# Design review of a minibinder against a winged helix-turn-helix protein

The target is a winged helix-turn-helix domain-containing protein from Bacillota.

Target sequence: LMGALGSNTTAQEKTLLAFKGLTIDLNTYTVHTNKEEISLTGKELELLKFFTSNPGQVFTKTQLFRNVWDDNYIEDDNTVMVHIRKLRKKIEINPSNPKFIQTVWGIGYKFVGEKLED

Starting binder: NNFNYTPEELKELEKMFKKILRKIRKEFLKQGLTPSQADDLVEILWEIIKENDYNISEKRLRKIAKEIKKEYLR

Co-folded model of the target and the binder:
Amino acid sequence: LMGALGSNTTAQEKTLLAFKGLTIDLNTYTVHTNKEEISLTGKELELLKFFTSNPGQVFTKTQLFRNVWDDNYIEDDNTVMVHIRKLRKKIEINPSNPKFIQTVWGIGYKFVGEKLED
Amino acid sequence: NNFNYTPEELKELEKMFKKILRKIRKEFLKQGLTPSQADDLVEILWEIIKENDYNISEKRLRKIAKEIKKEYLR
Repeated sequence: LMGALGSNTTAQEKTLLAFKGLTIDLNTYTVHTNKEEISLTGKELELLKFFTSNPGQVFTKTQLFRNVWDDNYIEDDNTVMVHIRKLRKKIEINPSNPKFIQTVWGIGYKFVGEKLED
Repeated sequence: NNFNYTPEELKELEKMFKKILRKIRKEFLKQGLTPSQADDLVEILWEIIKENDYNISEKRLRKIAKEIKKEYLR
């Protein structure tokens, strides 16, 4: 039986990624922290979208480049590191001790956030 | 890290690289970057130093500093 429970895969549910202290509206490309809208560049938003769509997953710099810059150009670890810093500066309370975009030393980066259910 | 540094060796390595980074930061400021921009680039360089287990020359680090500055300001 298809229940009347509502599918968690509806387009409306996929347009909002909400975590404690951070909300991404994928339909309007709007990002909010502490209920303030943040201005992100297109690449910063793509990077954040990739991270928040894959919470808890560790990605190498190469994997991040390929997935976010996605055009089969030669990877540039410096490009990833620069954008990680820019993103942290905008979304982290303390970018030097980040809580959302965390470094996994020797491997890469991951997103950690308390997903808000409803 | 990947090397078996004693705590004293690590402290001395950190002190040495932090001194180098202070010089690079000063150069960024002379190049017209704001303090906030310079701090961002220095933090990236610090991560790179740690990823290389403090086994990176000042010359190589300065080359990277030039490259990340270019990307940062793009």

All structures and outcomes described here come from computation, and none has been measured by experiment.

## The face opposite target V82 and R85

For the I44Y and E71L variant, predicted affinity declines sharply. In the starting binder, I44 on helix 2 rests against target V82 and R85, while E71 on helix 3 lies against target T79 and V82. The variant has no reliable placement on the target. Tyrosine may be too bulky for position 44, though either change could be responsible.

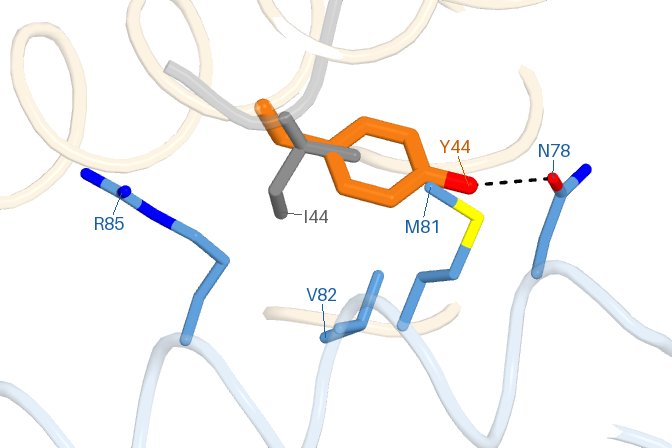
I44Y beside target N78, M81, V82 and R85, with the old side chain gray, the new one orange and the target's residues blue. Only one of the repeated predictions is pictured each time, with dashes for its possible hydrogen bonds; the text counts only contacts that most of the models share.

If the starting binder is changed by I44W and E47T, it is predicted to bind far less strongly. Binder E47, also on helix 2, originally forms a salt bridge with target R88 and touches target W105. No dependable complex emerges, plausibly because this step removes that charge while forcing a large ring against target V82 and R85.

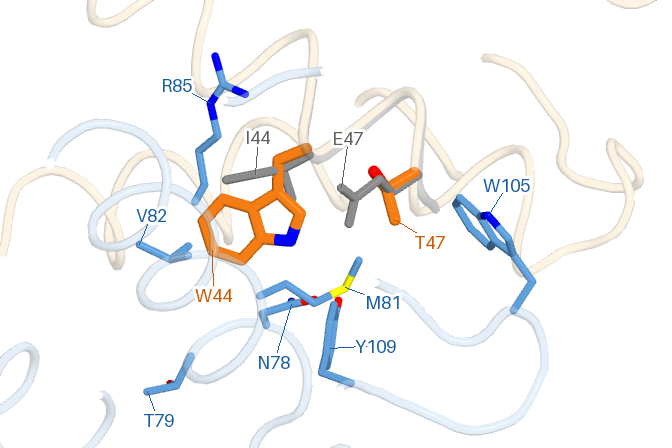
I44W and E47T, laid onto the earlier design's pose, with target N78, T79, M81, V82, R85, W105 and Y109.

If Q37K and Y72H are made, predicted binding is much poorer. Binder Q37 on helix 2 has no lasting target contact, whereas Y72 on helix 3 lies against target V82 and K86, with a backbone hydrogen bond to K86. The variant's position is uncertain, but replacing tyrosine with a smaller, more polar ring seems the likelier cause.

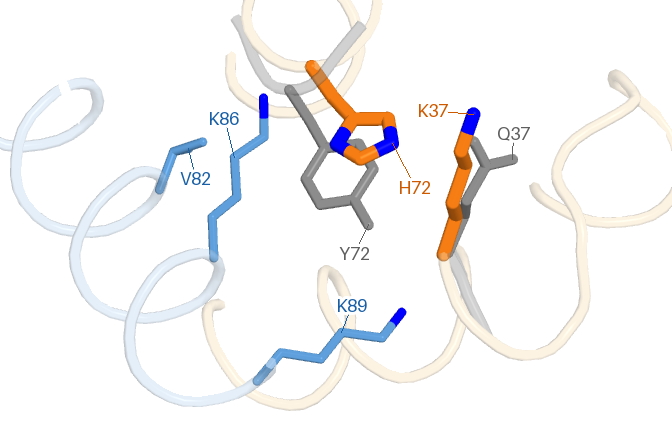
Y72H and Q37K, superimposed on the earlier design's pose, with target V82, K86 and K89.

With I44V and I64V, computed affinity declines. Binder V44 still meets target V82 and R85 and also reaches M81, while position 64 on helix 3 only grazes target N78 with either residue. These contacts do not explain the loss, although the shorter side chains may fill space less snugly. The starting design remains the current lead.

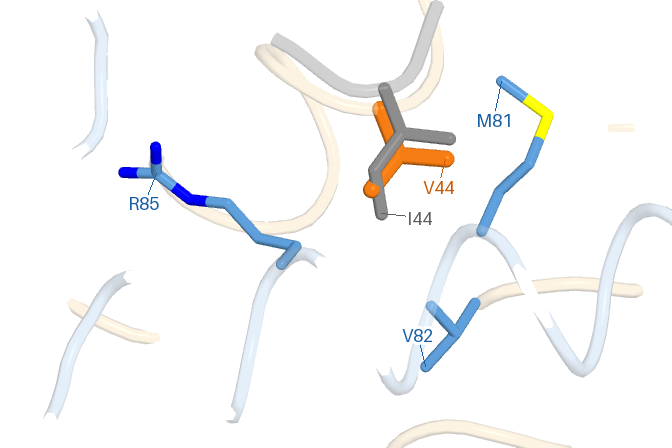
I44V against target M81, V82 and R85.

## Helix 2 and the surface around target W105

Changed by K50L and Y54F, the binder is expected to bind more strongly, and this variant becomes the current lead. Binder position 50 on helix 2 touches target W105 before and after, and loop position 54 has no stable target contact in either form. Less polar side chains may suit the surroundings of the tryptophan ring, but this step cannot divide the credit.

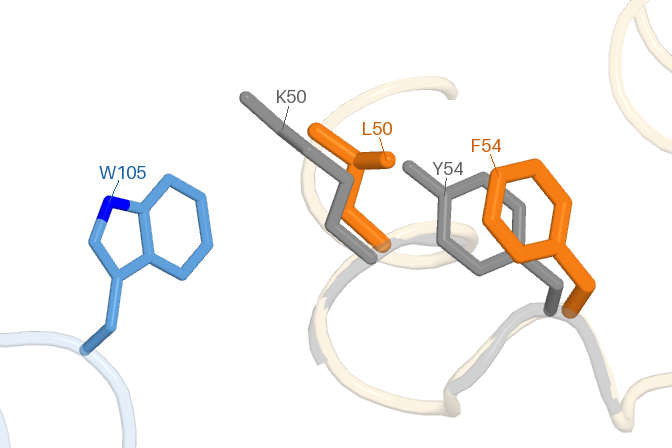
K50L and Y54F shown with target W105.

If E43L and L50N are made, binding is predicted to be comparable, and the current lead stands. On helix 2, binder L43 only brushes target R85, where glutamate had packed, and N50 loses steady contact with target W105. Binder E71 gains a hydrogen bond to target H83 as binder E67 loses its own to target N78. Leucine at 50 thus seems dispensable in this combination.

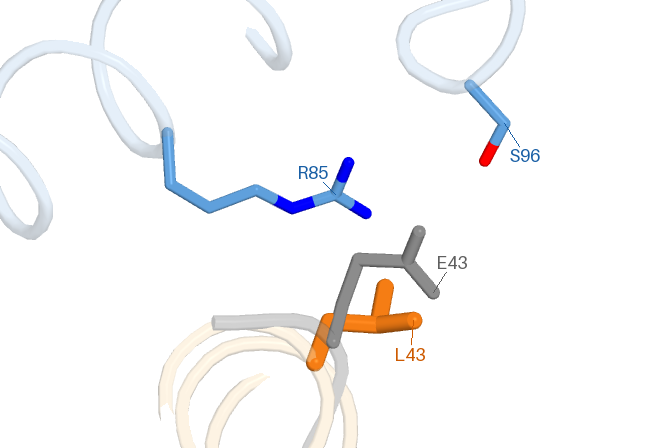
E43L near target R85 and S96.

For the N2A and E51I variant, modelled affinity improves, and both changes join the current lead. Binder E51 on helix 2 had paired with the charge of target K61 and touched W105. I51 instead nestles against target K61, M81, G108 and Y109, a patch whose methionine and aromatic ring plausibly favor a hydrophobic partner.

Binder loop position 2, previously without a steady contact, now meets target W105, as does binder L10 on helix 1. Binder E47 adds packing and a hydrogen bond with target T103. In exchange, binder S36 loses its hydrogen bond to target K89, and binder E67 and I68 let go of target N78. Either change may drive this rearrangement.

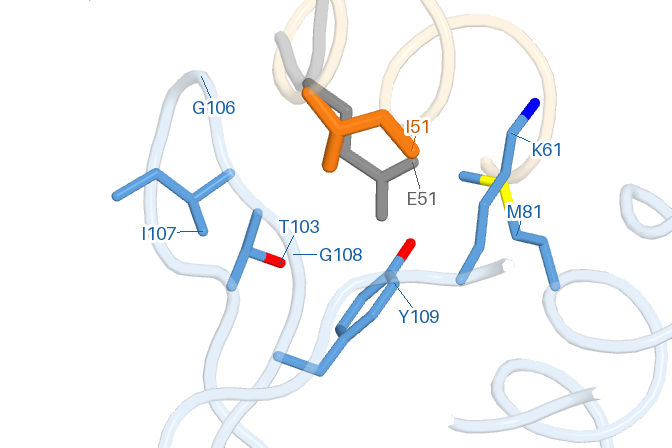
E51I, with the old binder laid onto the new pose, among target K61, M81, T103, G106, I107, G108 and Y109.

## The side facing target R85, R88 and K89

If the current lead takes N1V and D40Y, it is predicted to bind far less strongly. Binder N1, in the terminal loop, touches target W105, and D40 on helix 2 packs and forms salt bridges with target R85 and K89. The variant cannot be placed reliably. Losing the acid beside those positive charges is a reasonable explanation, though N1V may contribute.

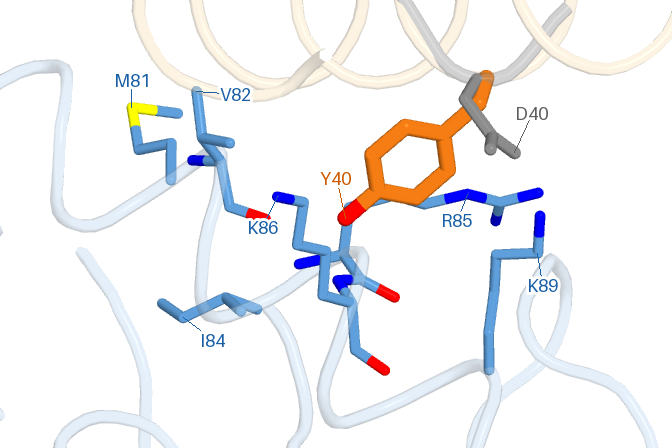
D40Y, overlaid on the earlier design's pose, with target M81, V82, I84, R85, K86 and K89.

With L33V and E47D, binding is expected to be comparable, and neither change is kept. Binder loop position 33 makes no steady target contact either way. D47 retains the salt bridge to target R88 and the hydrogen bonds to T103 and Y109, and adds packing against Y109. Despite some shifted contacts elsewhere, the shorter acid appears able to do the same job.

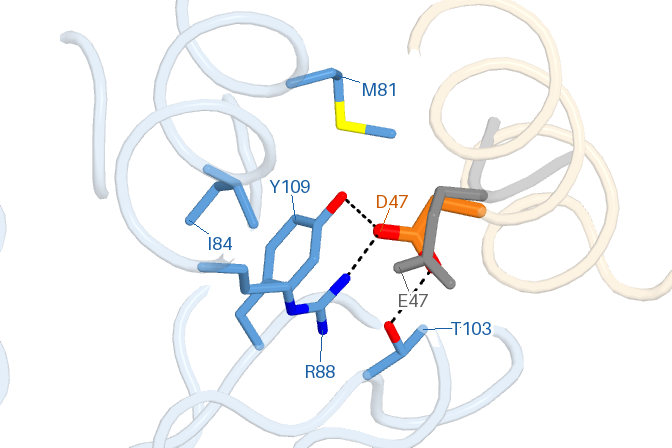
E47D among target M81, I84, R88, T103 and Y109.

For the E43P and I44F variant, predicted affinity falls steeply. In the current lead, binder E43 leans on target R85, and I44 sits against target M81, V82 and R85. No trustworthy bound arrangement is found after the changes. Proline may distort helix 2, and phenylalanine may fit poorly, as suspected for the other aromatic residues at 44.

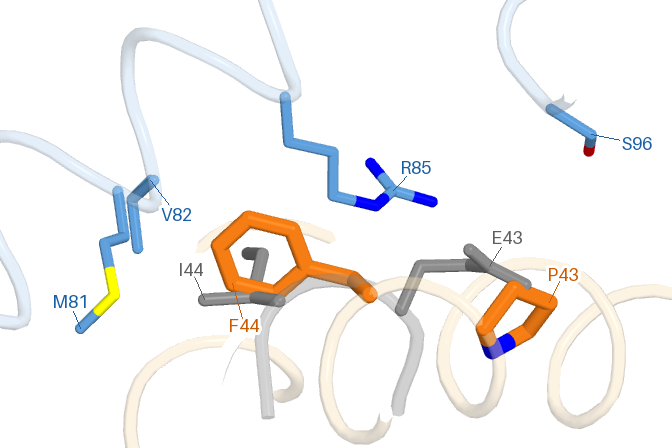
I44F and E43P with target M81, V82, R85 and S96.

## The two ends of helix 2

Given A2Y and I51L, the binder is expected to bind less strongly. Binder Y2 touches target W105 as alanine did. L51 keeps contact with target M81, G108 and Y109 but loses K61. Isoleucine's branching may fit this patch better, although the larger residue at position 2 could also carry a cost.

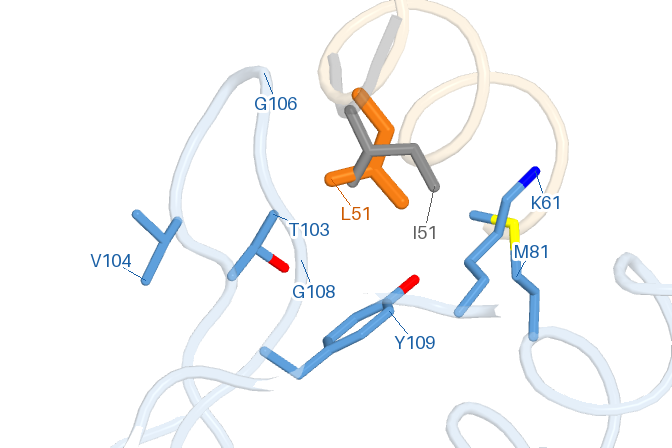
I51L beside target K61, M81, T103, V104, G106, G108 and Y109.

If S36R and D40E are made, modelled binding is poorer. Binder S36 on helix 2 only skims target K89, and R36 finds no steady partner. Binder E40 preserves the salt bridges to target R85 and K89 but stops packing against R85, while binder E67 regains its hydrogen bond to target N78. The longer acid may sit less neatly, or arginine may be unwelcome near this positive surface.

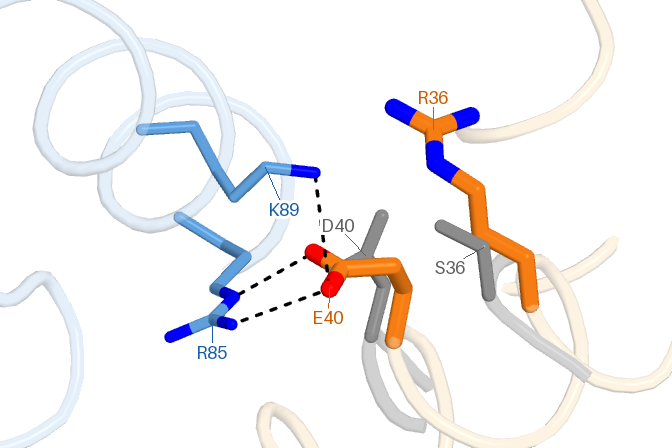
D40E and S36R opposite target R85 and K89.

## Helices 2 and 3 across the target helix

With E43F and E71I, computed affinity declines. Binder F43 keeps contact with target R85 and adds S96, and I71 lies against target T79 and V82 just as glutamate did. The contacts offer no clear cause, and the extra hydrophobic surface brings no net benefit.

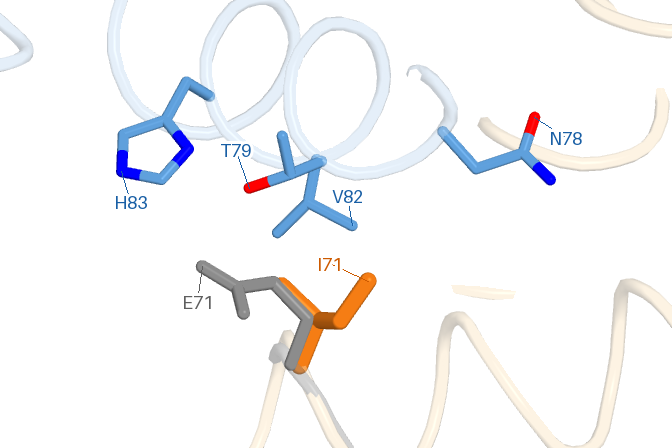
E71I with target N78, T79, V82 and H83.

If the binder is changed by E43I and F54M, it is predicted to bind about as strongly, so the current lead is retained. Binder I43 still meets target R85, and M54 touches target W105, as F54 now does in the current lead. Binder I68 picks up target N78, and binder E71 hydrogen bonds to target H83. Both changed positions seem to tolerate these nonpolar replacements.

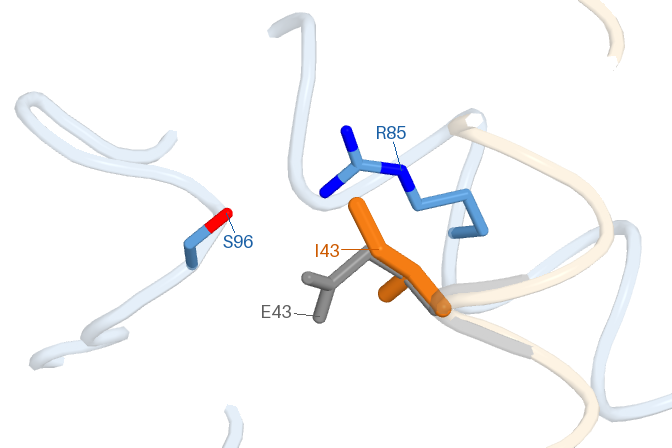
E43I next to target R85 and S96.

If E43A and I44L are made, predicted binding is much poorer. Binder E43 and I44 had together covered target M81, V82 and R85, and the variant has no convincing placement. Since earlier steps tolerate losing the charge at 43, suspicion falls on leucine's different shape at 44, though alanine's small size may also matter.

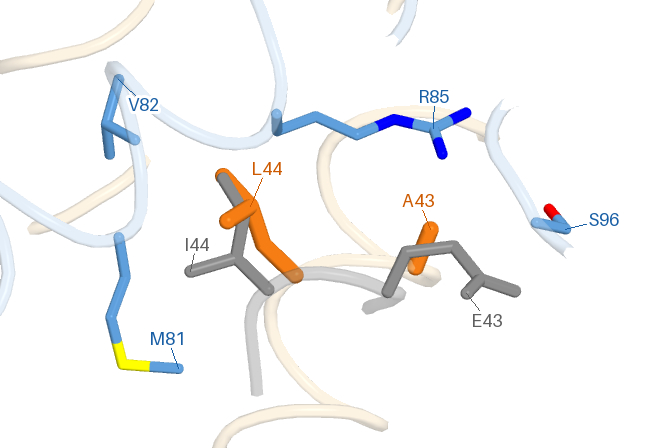
I44L and E43A with target M81, V82, R85 and S96.

For the N1V and E47N variant, modelled affinity drops greatly. Binder N1 had touched target W105, and E47 had linked target R88, T103 and Y109. The new complex is too uncertain to read. Set against the tolerated aspartate, neutral asparagine suggests that charge matters at 47. However, N1V also appears in an earlier large loss and cannot be cleared.

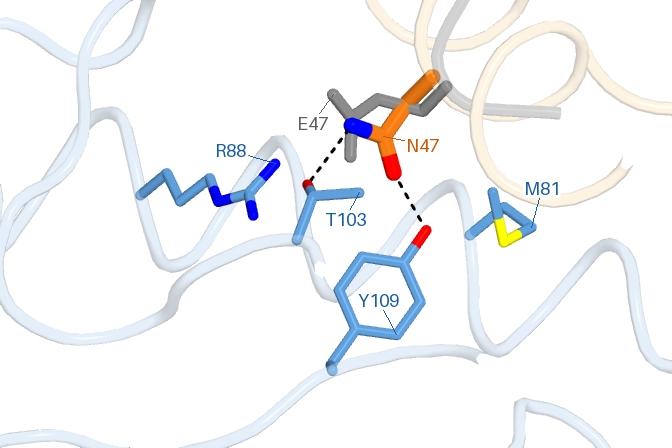
E47N near target M81, R88, T103 and Y109.

## The loop beside target W105 and G106

Carrying D53Q and I68L, the binder is expected to bind far less strongly. Binder loop residue D53 lightly contacts target W105 and G106, and Q53 settles against G106. On helix 3, L68 meets target N78 where isoleucine met V82. Binder E71 gains a hydrogen bond to target T79 but approaches the like charge of D76. Binder E47 and Y72 lose hydrogen bonds to target Y109 and K86, respectively, and binder I51 leaves target K61. These scattered effects suggest a broad shift that either change could cause.

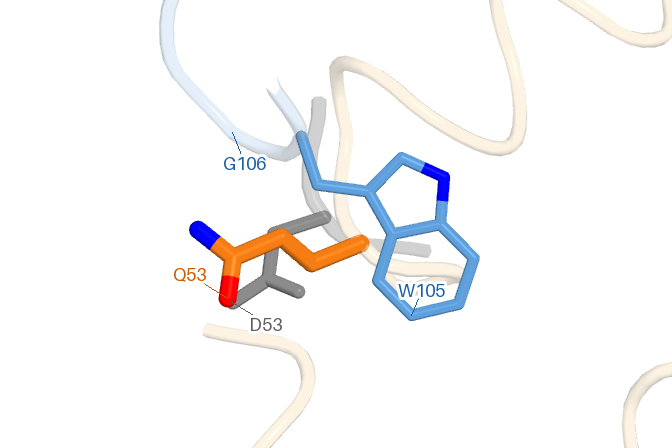
D53Q beside target W105 and G106.

If D40Q and D53F are made, computed binding is much poorer. Binder Q40 hydrogen bonds to target R85 and touches K89, but the salt bridges are gone, as is the backbone hydrogen bond between binder Y72 and target K86. Binder F53 packs against target W105 and G106, and other contacts form with target T103 and N78. The lost charge at 40 plausibly outweighs these additions.

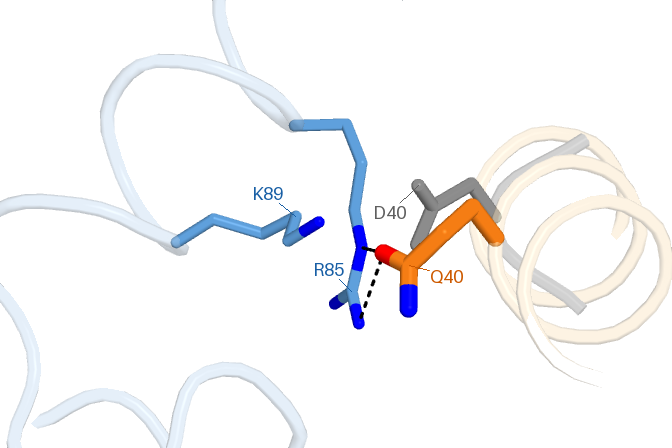
D40Q facing target R85 and K89.

For the D53E and F54Y variant, predicted affinity declines. Binder E53 rests on target G106, but Y54 lacks phenylalanine's steady contact with target W105. Binder L10 also leaves that tryptophan, L50 loses its backbone hydrogen bond with target G106, and I51 parts from target K61. The added hydroxyl or the longer acid may unsettle this end of the interface.

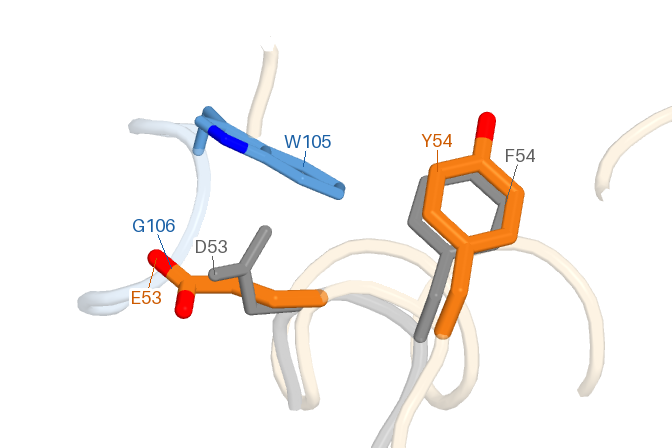
D53E and F54Y with target W105 and G106.

## The whole interface

The best design overall carries N2A, K50L, E51I and Y54F. It is predicted to bind better than the starting binder, and its interface is modelled with confidence.

Final binder: NAFNYTPEELKELEKMFKKILRKIRKEFLKQGLTPSQADDLVEILWEIILINDFNISEKRLRKIAKEIKKEYLR

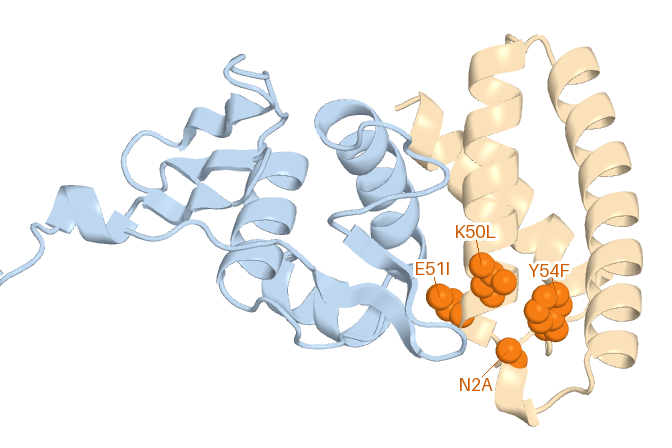
The whole final complex, with the target pale blue, the binder pale orange and the side chains that differ from the start as orange spheres.

Because every step pairs two changes, preferences at single positions are inferences. The predictions favor acids on binder helix 2: aspartate at 40 for target R85 and K89, and glutamate or aspartate at 47 for target R88, T103 and Y109. They favor isoleucine at 44, against target M81, V82 and R85, and at 51, against target K61, M81, G108 and Y109.

Around target W105, the favored binder offers a mostly nonpolar surface of A2, L10, L50 and F54 alongside N1, with methionine tolerated at 54. On helix 3, binder I68, E71 and Y72 cover target V82 and are best retained. Binder position 43 is more permissive, accepting leucine or isoleucine.

The predictions argue against neutralizing binder position 40 or 47, placing an aromatic ring at 44, or putting proline in helix 2. Even swapping isoleucine for leucine deserves caution, since at 44, 51 and 68 it accompanies weaker predicted binding each time.